The starting design was a 68-residue minibinder against a gammaproteobacterial response regulator with a CheY-like receiver domain and a winged-helix DNA-binding domain.

Target sequence, possibly a single domain: MQTMELKQKKVMIVDDEDFMFRLLELALSPFYQLCYAKSGVEALQLVLQQQPDLVMMDICMPGLDGLDTCRLLKNAPETGHIPILIMSGLDTPRDEMIALDAGADAFVSKPISARHIQMLVDDLLCSHMHK

Starting binder: MSIEAILRELRRLLERAMSPDGGGPPDDLRDEAVDALFDFFFNFRDSEEFRELRPPVERFIAYIRRRR

Co-folded model of the target and the binder:
């Protein structure tokens, strides 16, 4: 293992539409290294390979959805420590409660702002670094 | 407002953010454009109209990256 003294934090984006990755790239790059998984199944595989410091995940995906992916990541010994941010286009207390019950560390719904995403990602990464 | 009207306003916003004077957009105009794209994505990601937005968005991304 190489030291991480100068390594930029890595954020994985999980969404079946690459457009979300492009938008988050505009908002978060140059602060973080980004990587992309196009499905929950791909995320489970790439997390082990890419070793992200945070996963941002859309809740609605075909096949293995974001809630099930979150549960699987949180229950696995090698990935359960990784903070997970769930993103939703729905703004209901039920969706937030379901996401937190699945093990998500944070939930964001619309309206989503570039500044808010930047602050939330920074908070999650700093919180897990110090604890 | 119809989805077509929303698309028209988004295109206008992106064109404004891609200044013809060769300078990048002001930070707040860039963030406004990104925020409007987030909102459209979450509301209309499965619509046919969303696919029509991809070419202007790709131009905006290329524009922003050239300035950095």
């Amino acid at each position: 293992m190489q030291t991480m003294e100068l390594k930029q934090k890595k954020v994985m984006i999980v969404d079946d539409e690459d457009f979300m990755f492009r938008l988050l790239e505009l908002a978060l790059s140059p602060f973080y290294q980004l990587c992309y998984a196009k499905s929950g199944v791909e995320a489970l595989q790439l997390v082990l390979q890419q070793q992200p410091d945070l996963v941002m995940m859309d809740i609605c995906m075909p096949g293995l959805d974001g809630l099930d992916t979150c549960r699987l990541l949180k229950n696995a010994p090698e990935t359960g420590h990784i903070p997970i941010l769930i993103m939703s286009g729905l703004d209901t207390p039920r969706d937030e409660m379901i996401a937190l019950d699945a093990g998500a560390d944070a939930f964001v719904s619309k309206p989503i702002s570039a500044r808010h995403i930047q602050m939330l990602v920074d908070d999650l990464l700093c919180s897990h670094m110090h604890k | 407002m119809s989805i077509e009207a929303i698309l028209r306003e988004l295109r206008r916003l992106l064109e404004r953010a891609m200044s013809p004077d060769g300078g990048g957009p002001p930070d707040d105009l860039r963030d406004e454009a990104v925020d409007a794209l987030f909102d459209f994505f979450f509301n209309f990601r499965d619509s046919e109209e969303f696919r029509e937005l991809r070419p202007p968005v790709e131009r905006f991304i290329a524009y922003i990256r050239r300035r950095r």

Nothing was measured at the bench; every structure and every effect on binding came from a model.

The binder faced the target with its second and third helices. From helix 2, Val34, Leu37, Phe38, Phe41 and Phe42 covered a hydrophobic surface that included target Phe19, Met20, Leu23, Leu26 and Ile112. From helix 3, Phe50, Val57 and Ile61 added packing, while Arg54, Glu58 and Arg65 formed salt bridges. Each round altered the best design so far, called the template.

## Round 1: R54H/E58Y/I61K

If R54H/E58Y/I61K were made, the model predicted, binding would be severely compromised. Binder Arg54 had paired with target Glu17 and Asp18, and binder Glu58 with target Arg22, while binder Ile61 lay against target Arg22 and Leu26. The variant could not be placed reliably, so lost charge pairing and packing were only plausible causes.

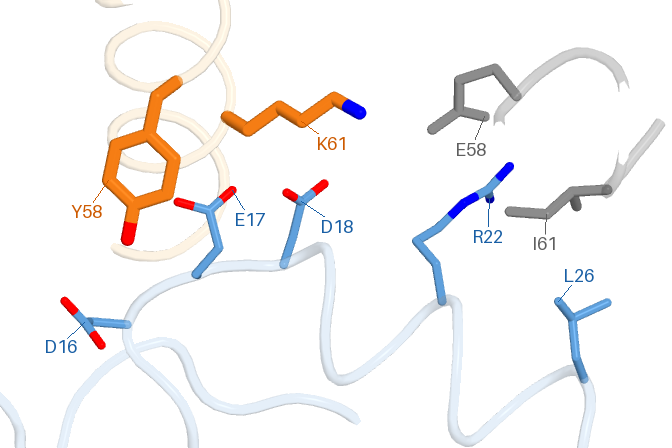
I61K and E58Y laid onto the template's pose near target Glu17, Asp18, Arg22 and Leu26, with old side chains gray, new ones orange and target residues blue. Here and below, any dashes link polar atoms that lie close in one sampled model; the text goes by what most predictions agree on, which may be fewer bonds.

## Round 2: D35L/L37F/R45K

D35L/L37F/R45K was tried, and predicted binding dropped sharply. Binder Asp35 had hydrogen-bonded to the backbone of target Ala114, which a leucine side chain cannot do. Binder Leu37 had rested on target Leu23, and binder Arg45 had grazed target Glu17. No dependable pose emerged, and no single change could be blamed.

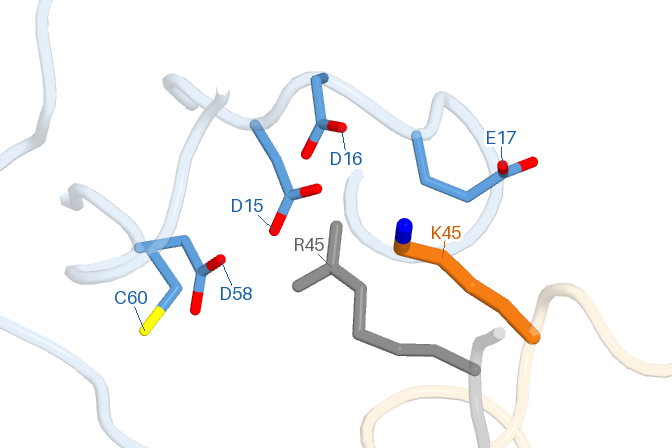
R45K laid onto the template's pose beside target Asp15, Asp16, Glu17 and Asp58.

## Round 3: L37A/F41Q/I61A

The L37A/F41Q/I61A variant was predicted to bind about as well as the template, which was retained. Both alanines hardly reached the target. Binder Gln41 kept the phenylalanine's contacts with target Met20 and Leu23 but lost Glu17 and Phe19. New packing elsewhere, including binder Leu53 on target Phe19, may have compensated.

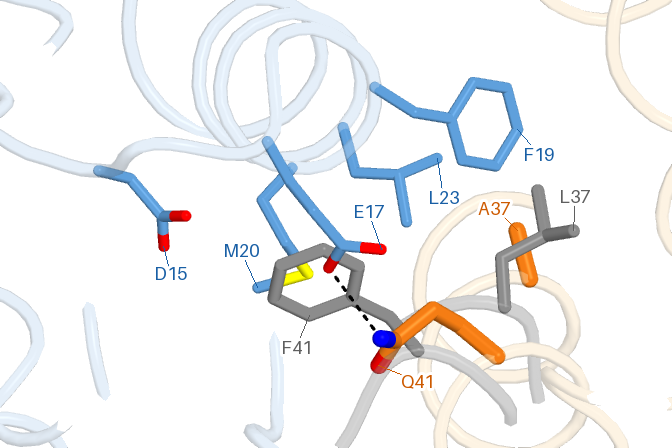
F41Q and L37A with target Glu17, Phe19, Met20 and Leu23.

## Round 4: F42S

With F42S in place, binding was expected to be essentially untouched, and the template stayed. Binder Phe42 had nestled against target Met20, Gly89 and Ile112, whereas serine only brushed target Pro111. Binder Asn43 also lost its hydrogen bond to target Lys110. The contacts did not explain why these losses were tolerated.

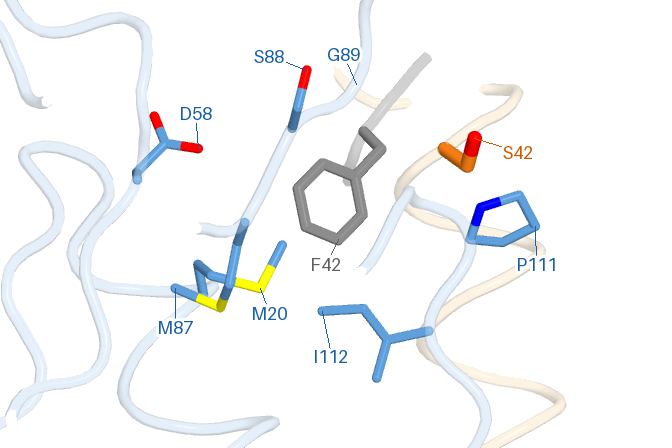
F42S with target Met20, Gly89, Pro111 and Ile112.

## Round 5: I64L

I64L was tried, and binding rose according to the model. On binder helix 3, Ile64 had scarcely reached target Leu26, but leucine packed against it. Leucine branches farther from the backbone, which probably put its bulk within reach. Binder Phe40 also gained contact with target Phe19, while binder Ile61 left target Leu26. This variant became the template.

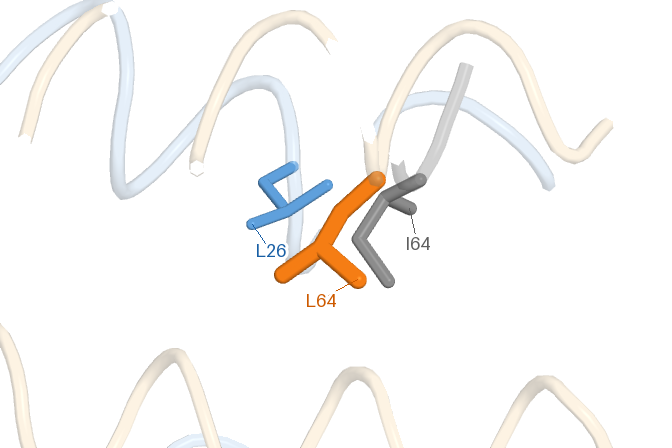
I64L with target Leu26.

## Round 6: F41E

The F41E variant was predicted to bind less avidly than the template. Binder Phe41 had contacted target Glu17, Phe19 and Met20; glutamate kept Phe19 and Met20 but placed a charge against them, presumably at a cost in desolvation. Neighbouring binder Phe42 also came away from target Met20 and Ile112.

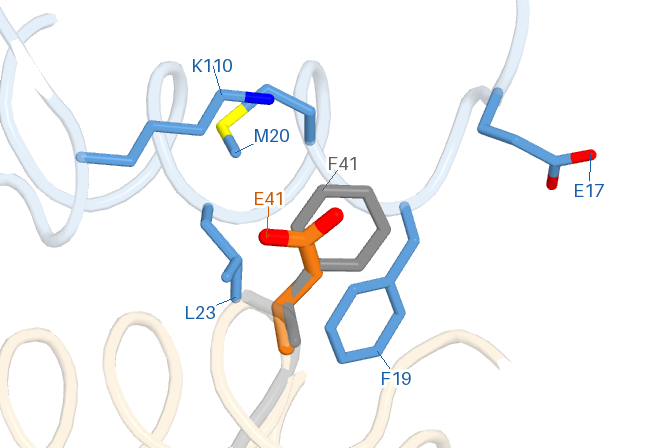
F41E with target Glu17, Phe19, Met20, Leu23 and Lys110.

## Round 7: I61T

If I61T were made, the prediction ran, binding would be compromised. In this template, binder Ile61 sat against target Phe19 and Leu23. The smaller, more polar threonine met target Leu26 instead, and binder Phe40 and Glu58 also lost hold of target Phe19. Poorer coverage of that ring may have contributed.

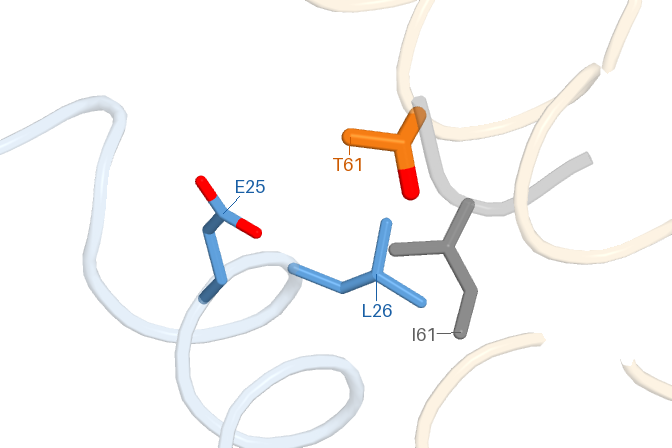
I61T near target Glu25 and Leu26, with the old binder laid onto the new pose.

## Round 8: F41N

F41N was tried, and modelled binding dropped. Binder Asn41 retained contact with target Phe19 but not Glu17 or Met20. A short amide probably covered this surface less well than a ring. The longer glutamine had been tolerated in round 3, though with other changes and on an earlier template.

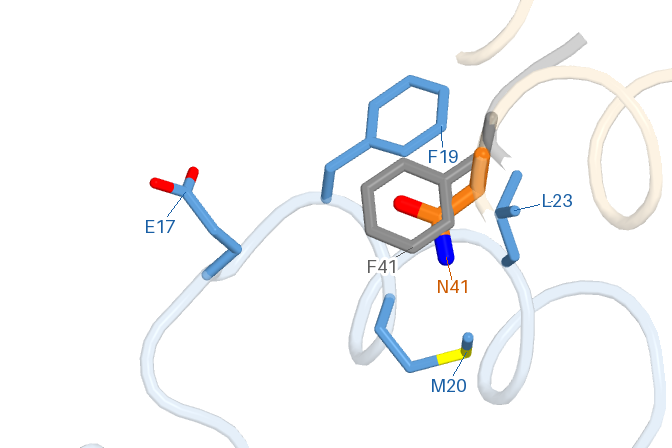
F41N with target Glu17, Phe19, Met20 and Leu23.

## Round 9: L37Q/F41L/R68F

The L37Q/F41L/R68F variant was expected to bind far less avidly than the template. It put a polar group where binder Leu37 had met target Leu23, removed the binder's Phe41 ring, and replaced its terminal Arg68, a hydrogen-bond donor to the backbone of target Leu26. The model found no trustworthy arrangement, and the effects could not be separated.

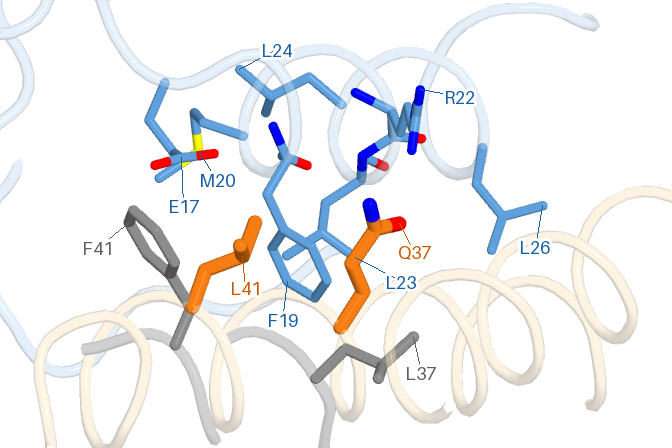
F41L and L37Q laid onto the template's pose near target Phe19, Met20, Leu23 and Leu26.

## Round 10: F50H/R65K

With F50H/R65K in place, binding was predicted to be badly compromised. On helix 3, binder Phe50 had leaned on target Phe19, and binder Arg65 had paired with target Glu25. Histidine is more polar than phenylalanine and lysine shorter than arginine, so either could have mattered, but the pose was too uncertain to tell.

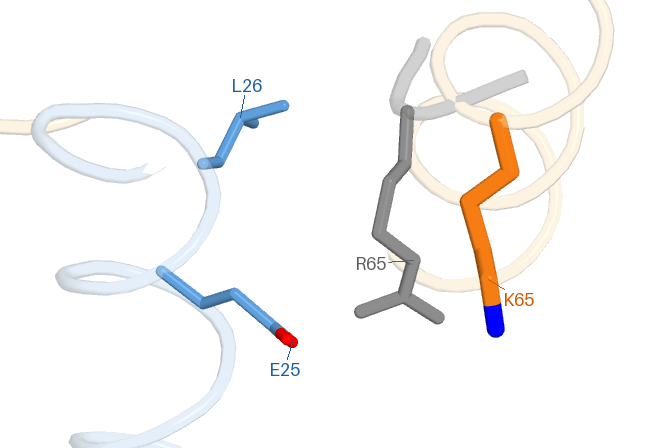
R65K laid onto the template's pose beside target Glu25 and Leu26.

## Round 11: I61A

I61A was tried alone, and computed binding fell steeply. Alanine gave up binder Ile61's packing against target Phe19 and Leu23 and only skimmed target Leu26, probably leaving a gap. The same change had been tolerated within round 3, so its cost apparently depended on the surrounding sequence.

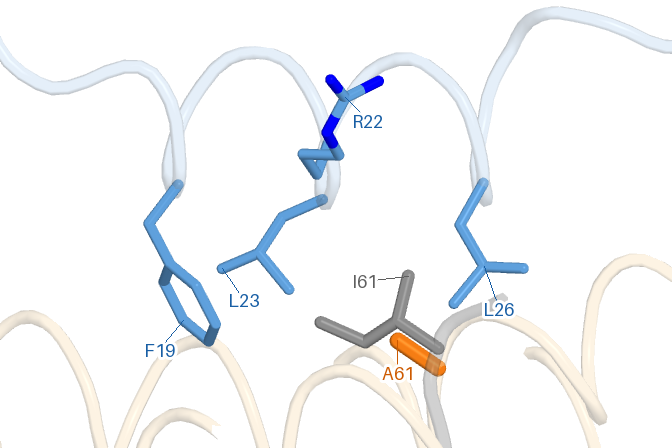
I61A with target Phe19, Arg22, Leu23 and Leu26.

## Round 12: F40R

The F40R variant was predicted to bind much less avidly than the template. Binder Phe40, on helix 2, had lain against target Phe19 since round 5. A flexible, charged arginine was probably a poor substitute for that ring, although no reliable pose was available to show it.

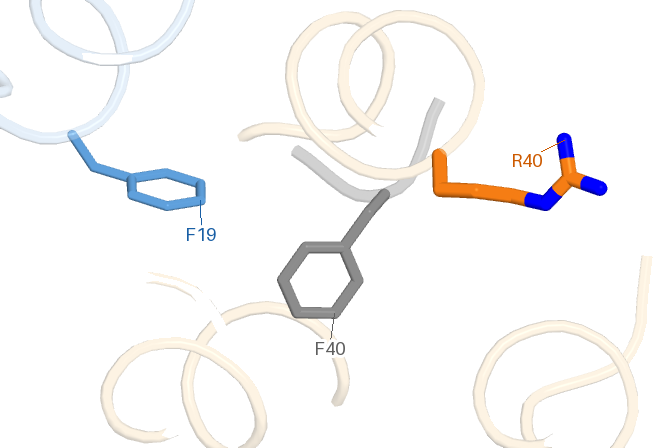
F40R with target Phe19.

## Round 13: P26R/D31N/R54K

If P26R/D31N/R54K were made, the model indicated, binding would be improved. Binder position 26 had no lasting target contact before or after, and binder Asn31 preserved the aspartate's contacts with target Ala114 and Gln118. Binder Lys54 kept the salt bridges to target Glu17 and Asp18 without the arginine's close approach to target Arg22. Reduced repulsion may have helped, but no change was isolated. All three entered the template.

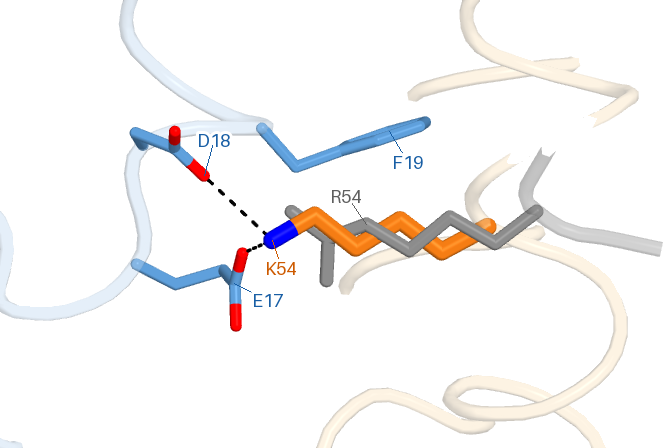
R54K with target Glu17, Asp18 and Phe19.

## Round 14: V34I/F40L/V57A

V34I/F40L/V57A was tried, and binding dropped in the model. Binder Ile34 lost the valine's contact with target Leu23. Binder Leu40 no longer held target Phe19, although binder Ala57 still touched it. Thinner hydrophobic packing was a reasonable explanation for the combined result.

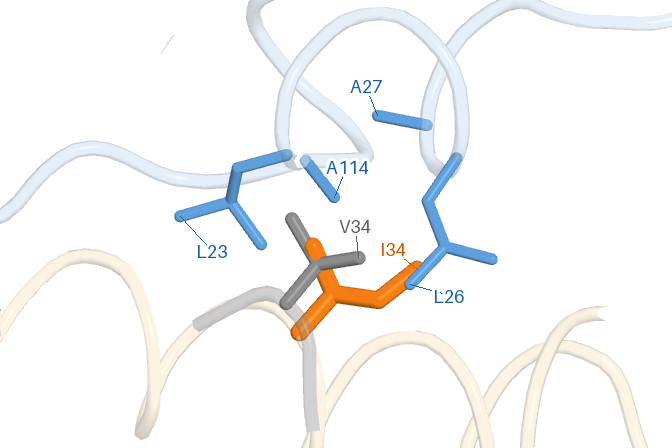
V34I with target Leu23, Leu26, Ala27 and Ala114.

## Round 15: K54F/R68M

The K54F/R68M variant was expected to bind far less avidly than the template. Binder Phe54 still met target Phe19 but could not replace the lysine's salt bridges to target Glu17 and Asp18. Binder Met68 lost the arginine's hydrogen bond, by then made to target Ser29. Together, these polar losses probably accounted for much of the decline.

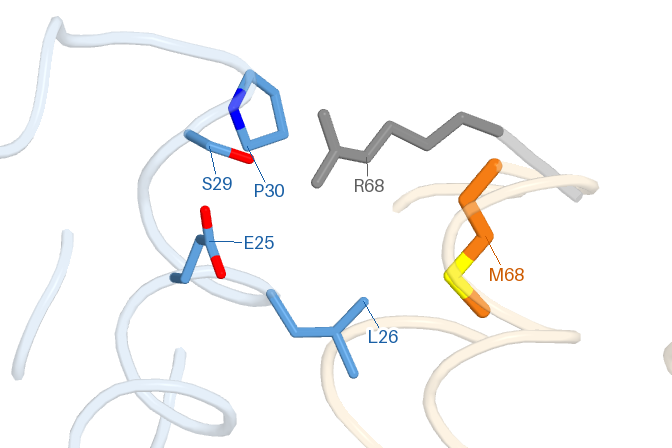
R68M with target Glu25, Leu26, Ser29 and Pro30.

## Round 16: P20S/A36V

With P20S/A36V in place, binding was predicted to improve. Neither binder position, 20 in a loop or 36 in helix 2, touched the target consistently before or after, so the contacts offered no explanation. An effect on the binder's own fold was possible. Both changes were carried forward.

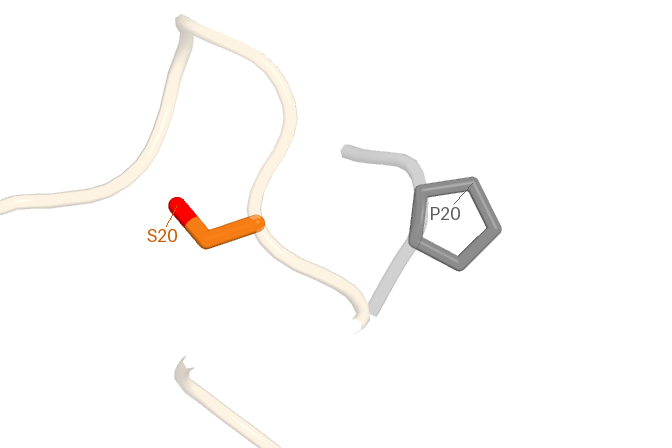
P20S, with the old binder laid onto the new pose and no target residue near enough to draw.

## Round 17: F42V

F42V was tried, and predicted binding fell. Binder Phe42 had fitted against target Met20, Ser88, Gly89 and Ile112; valine met target Lys110 and Pro111 instead. Binder Asn43 lost its hydrogen bond to target Lys110, and binder Arg45 its salt bridge to target Asp15. Since serine had been tolerated earlier, the cost may have reflected the newer template or valine's branched shape more than ring loss alone.

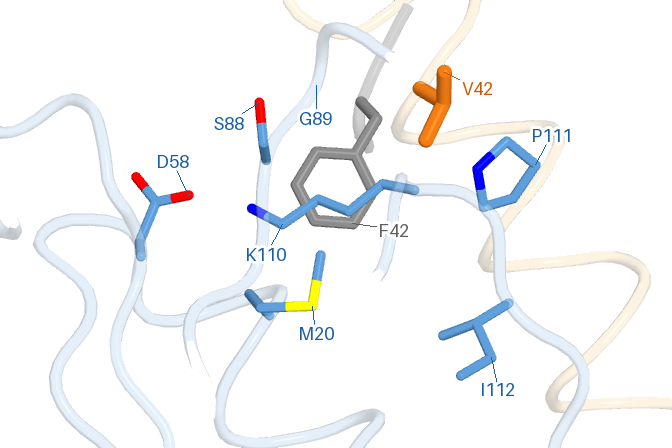
F42V with target Met20, Ser88, Gly89, Lys110, Pro111 and Ile112.

## Round 18: F42V/F50Y

The F42V/F50Y variant was predicted to bind much less avidly than the template. Binder Val42 again met target Lys110 in place of the ring's partners, while binder Tyr50 stayed on target Phe19 and hydrogen-bonded to target Glu17. Binder Arg45 lost its salt bridges to target Asp15 and Asp16. Comparison with round 17 suggested that tyrosine added a penalty despite its new bond.

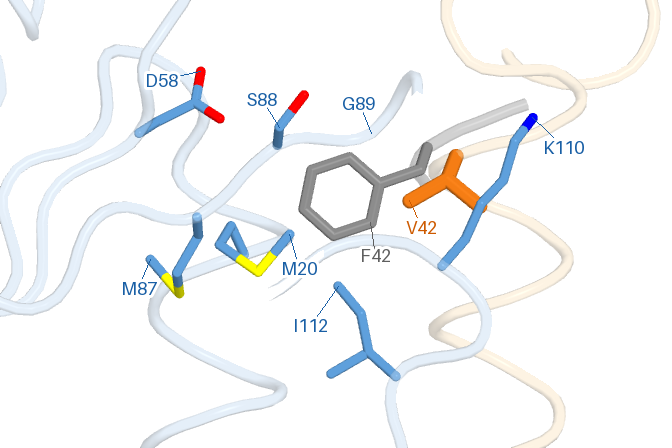
F42V with target Met20, Ser88, Gly89, Lys110 and Ile112.

## Round 19: P55R

If P55R were made, the model suggested, binding would be about unchanged. Neither proline nor arginine at this position on binder helix 3 engaged the target steadily, consistent with the neutral result. The change was not kept.

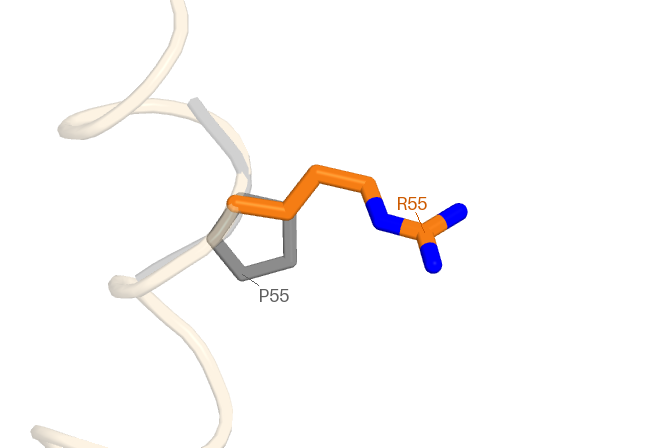
P55R, with no target residue near enough to draw.

## The final design and what the target wanted

The best design came from round 16 and carried P20S/P26R/D31N/A36V/R54K/I64L. It had a confidently modelled interface and was predicted to bind far better than the start.

Final binder: MSIEAILRELRRLLERAMSSDGGGPRDDLRNEAVDVLFDFFFNFRDSEEFRELKPPVERFIAYLRRRR

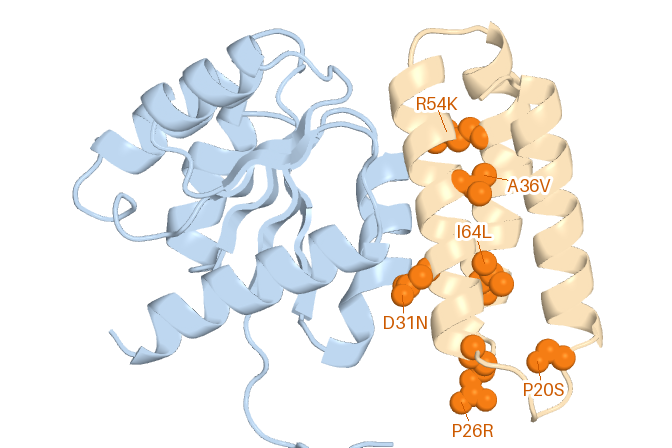
The final complex, with the target pale blue, the binder pale orange and side chains that differ from the start as orange spheres.

The predictions favored hydrophobic coverage of the target helix bearing Phe19, Met20, Leu23 and Leu26. Target Phe19 was ringed by the binder's aromatic Phe40, Phe41 and Phe50 and aliphatic Val57 and Ile61. Leucine at binder position 64 suited target Leu26 and was the only gain traced to a single change. Binder Val34, Leu37, Phe38 and Phe42 completed the nonpolar face, though Phe38 was never varied and Phe42 was dispensable in the starting design.

Around that face, the favored designs matched the target's acidic residues with positive side chains: binder Lys54 with target Glu17 and Asp18, binder Arg45 with target Asp15, Asp16 and Asp58, and binder Arg65 with target Glu25. Binder Asn31, Asp35 and Asn43 supplied hydrogen bonds. None of these polar positions was tested alone.

On the binder, the predictions argued against arginine at 40, glutamate or asparagine at 41, valine at 42 and, once Leu64 was present, small side chains at 61. Combinations that removed the positive charge at 54 or put a more polar ring at 50 also fared badly. Tolerance on one template did not guarantee it on another, and changes away from the interface could still improve predicted binding.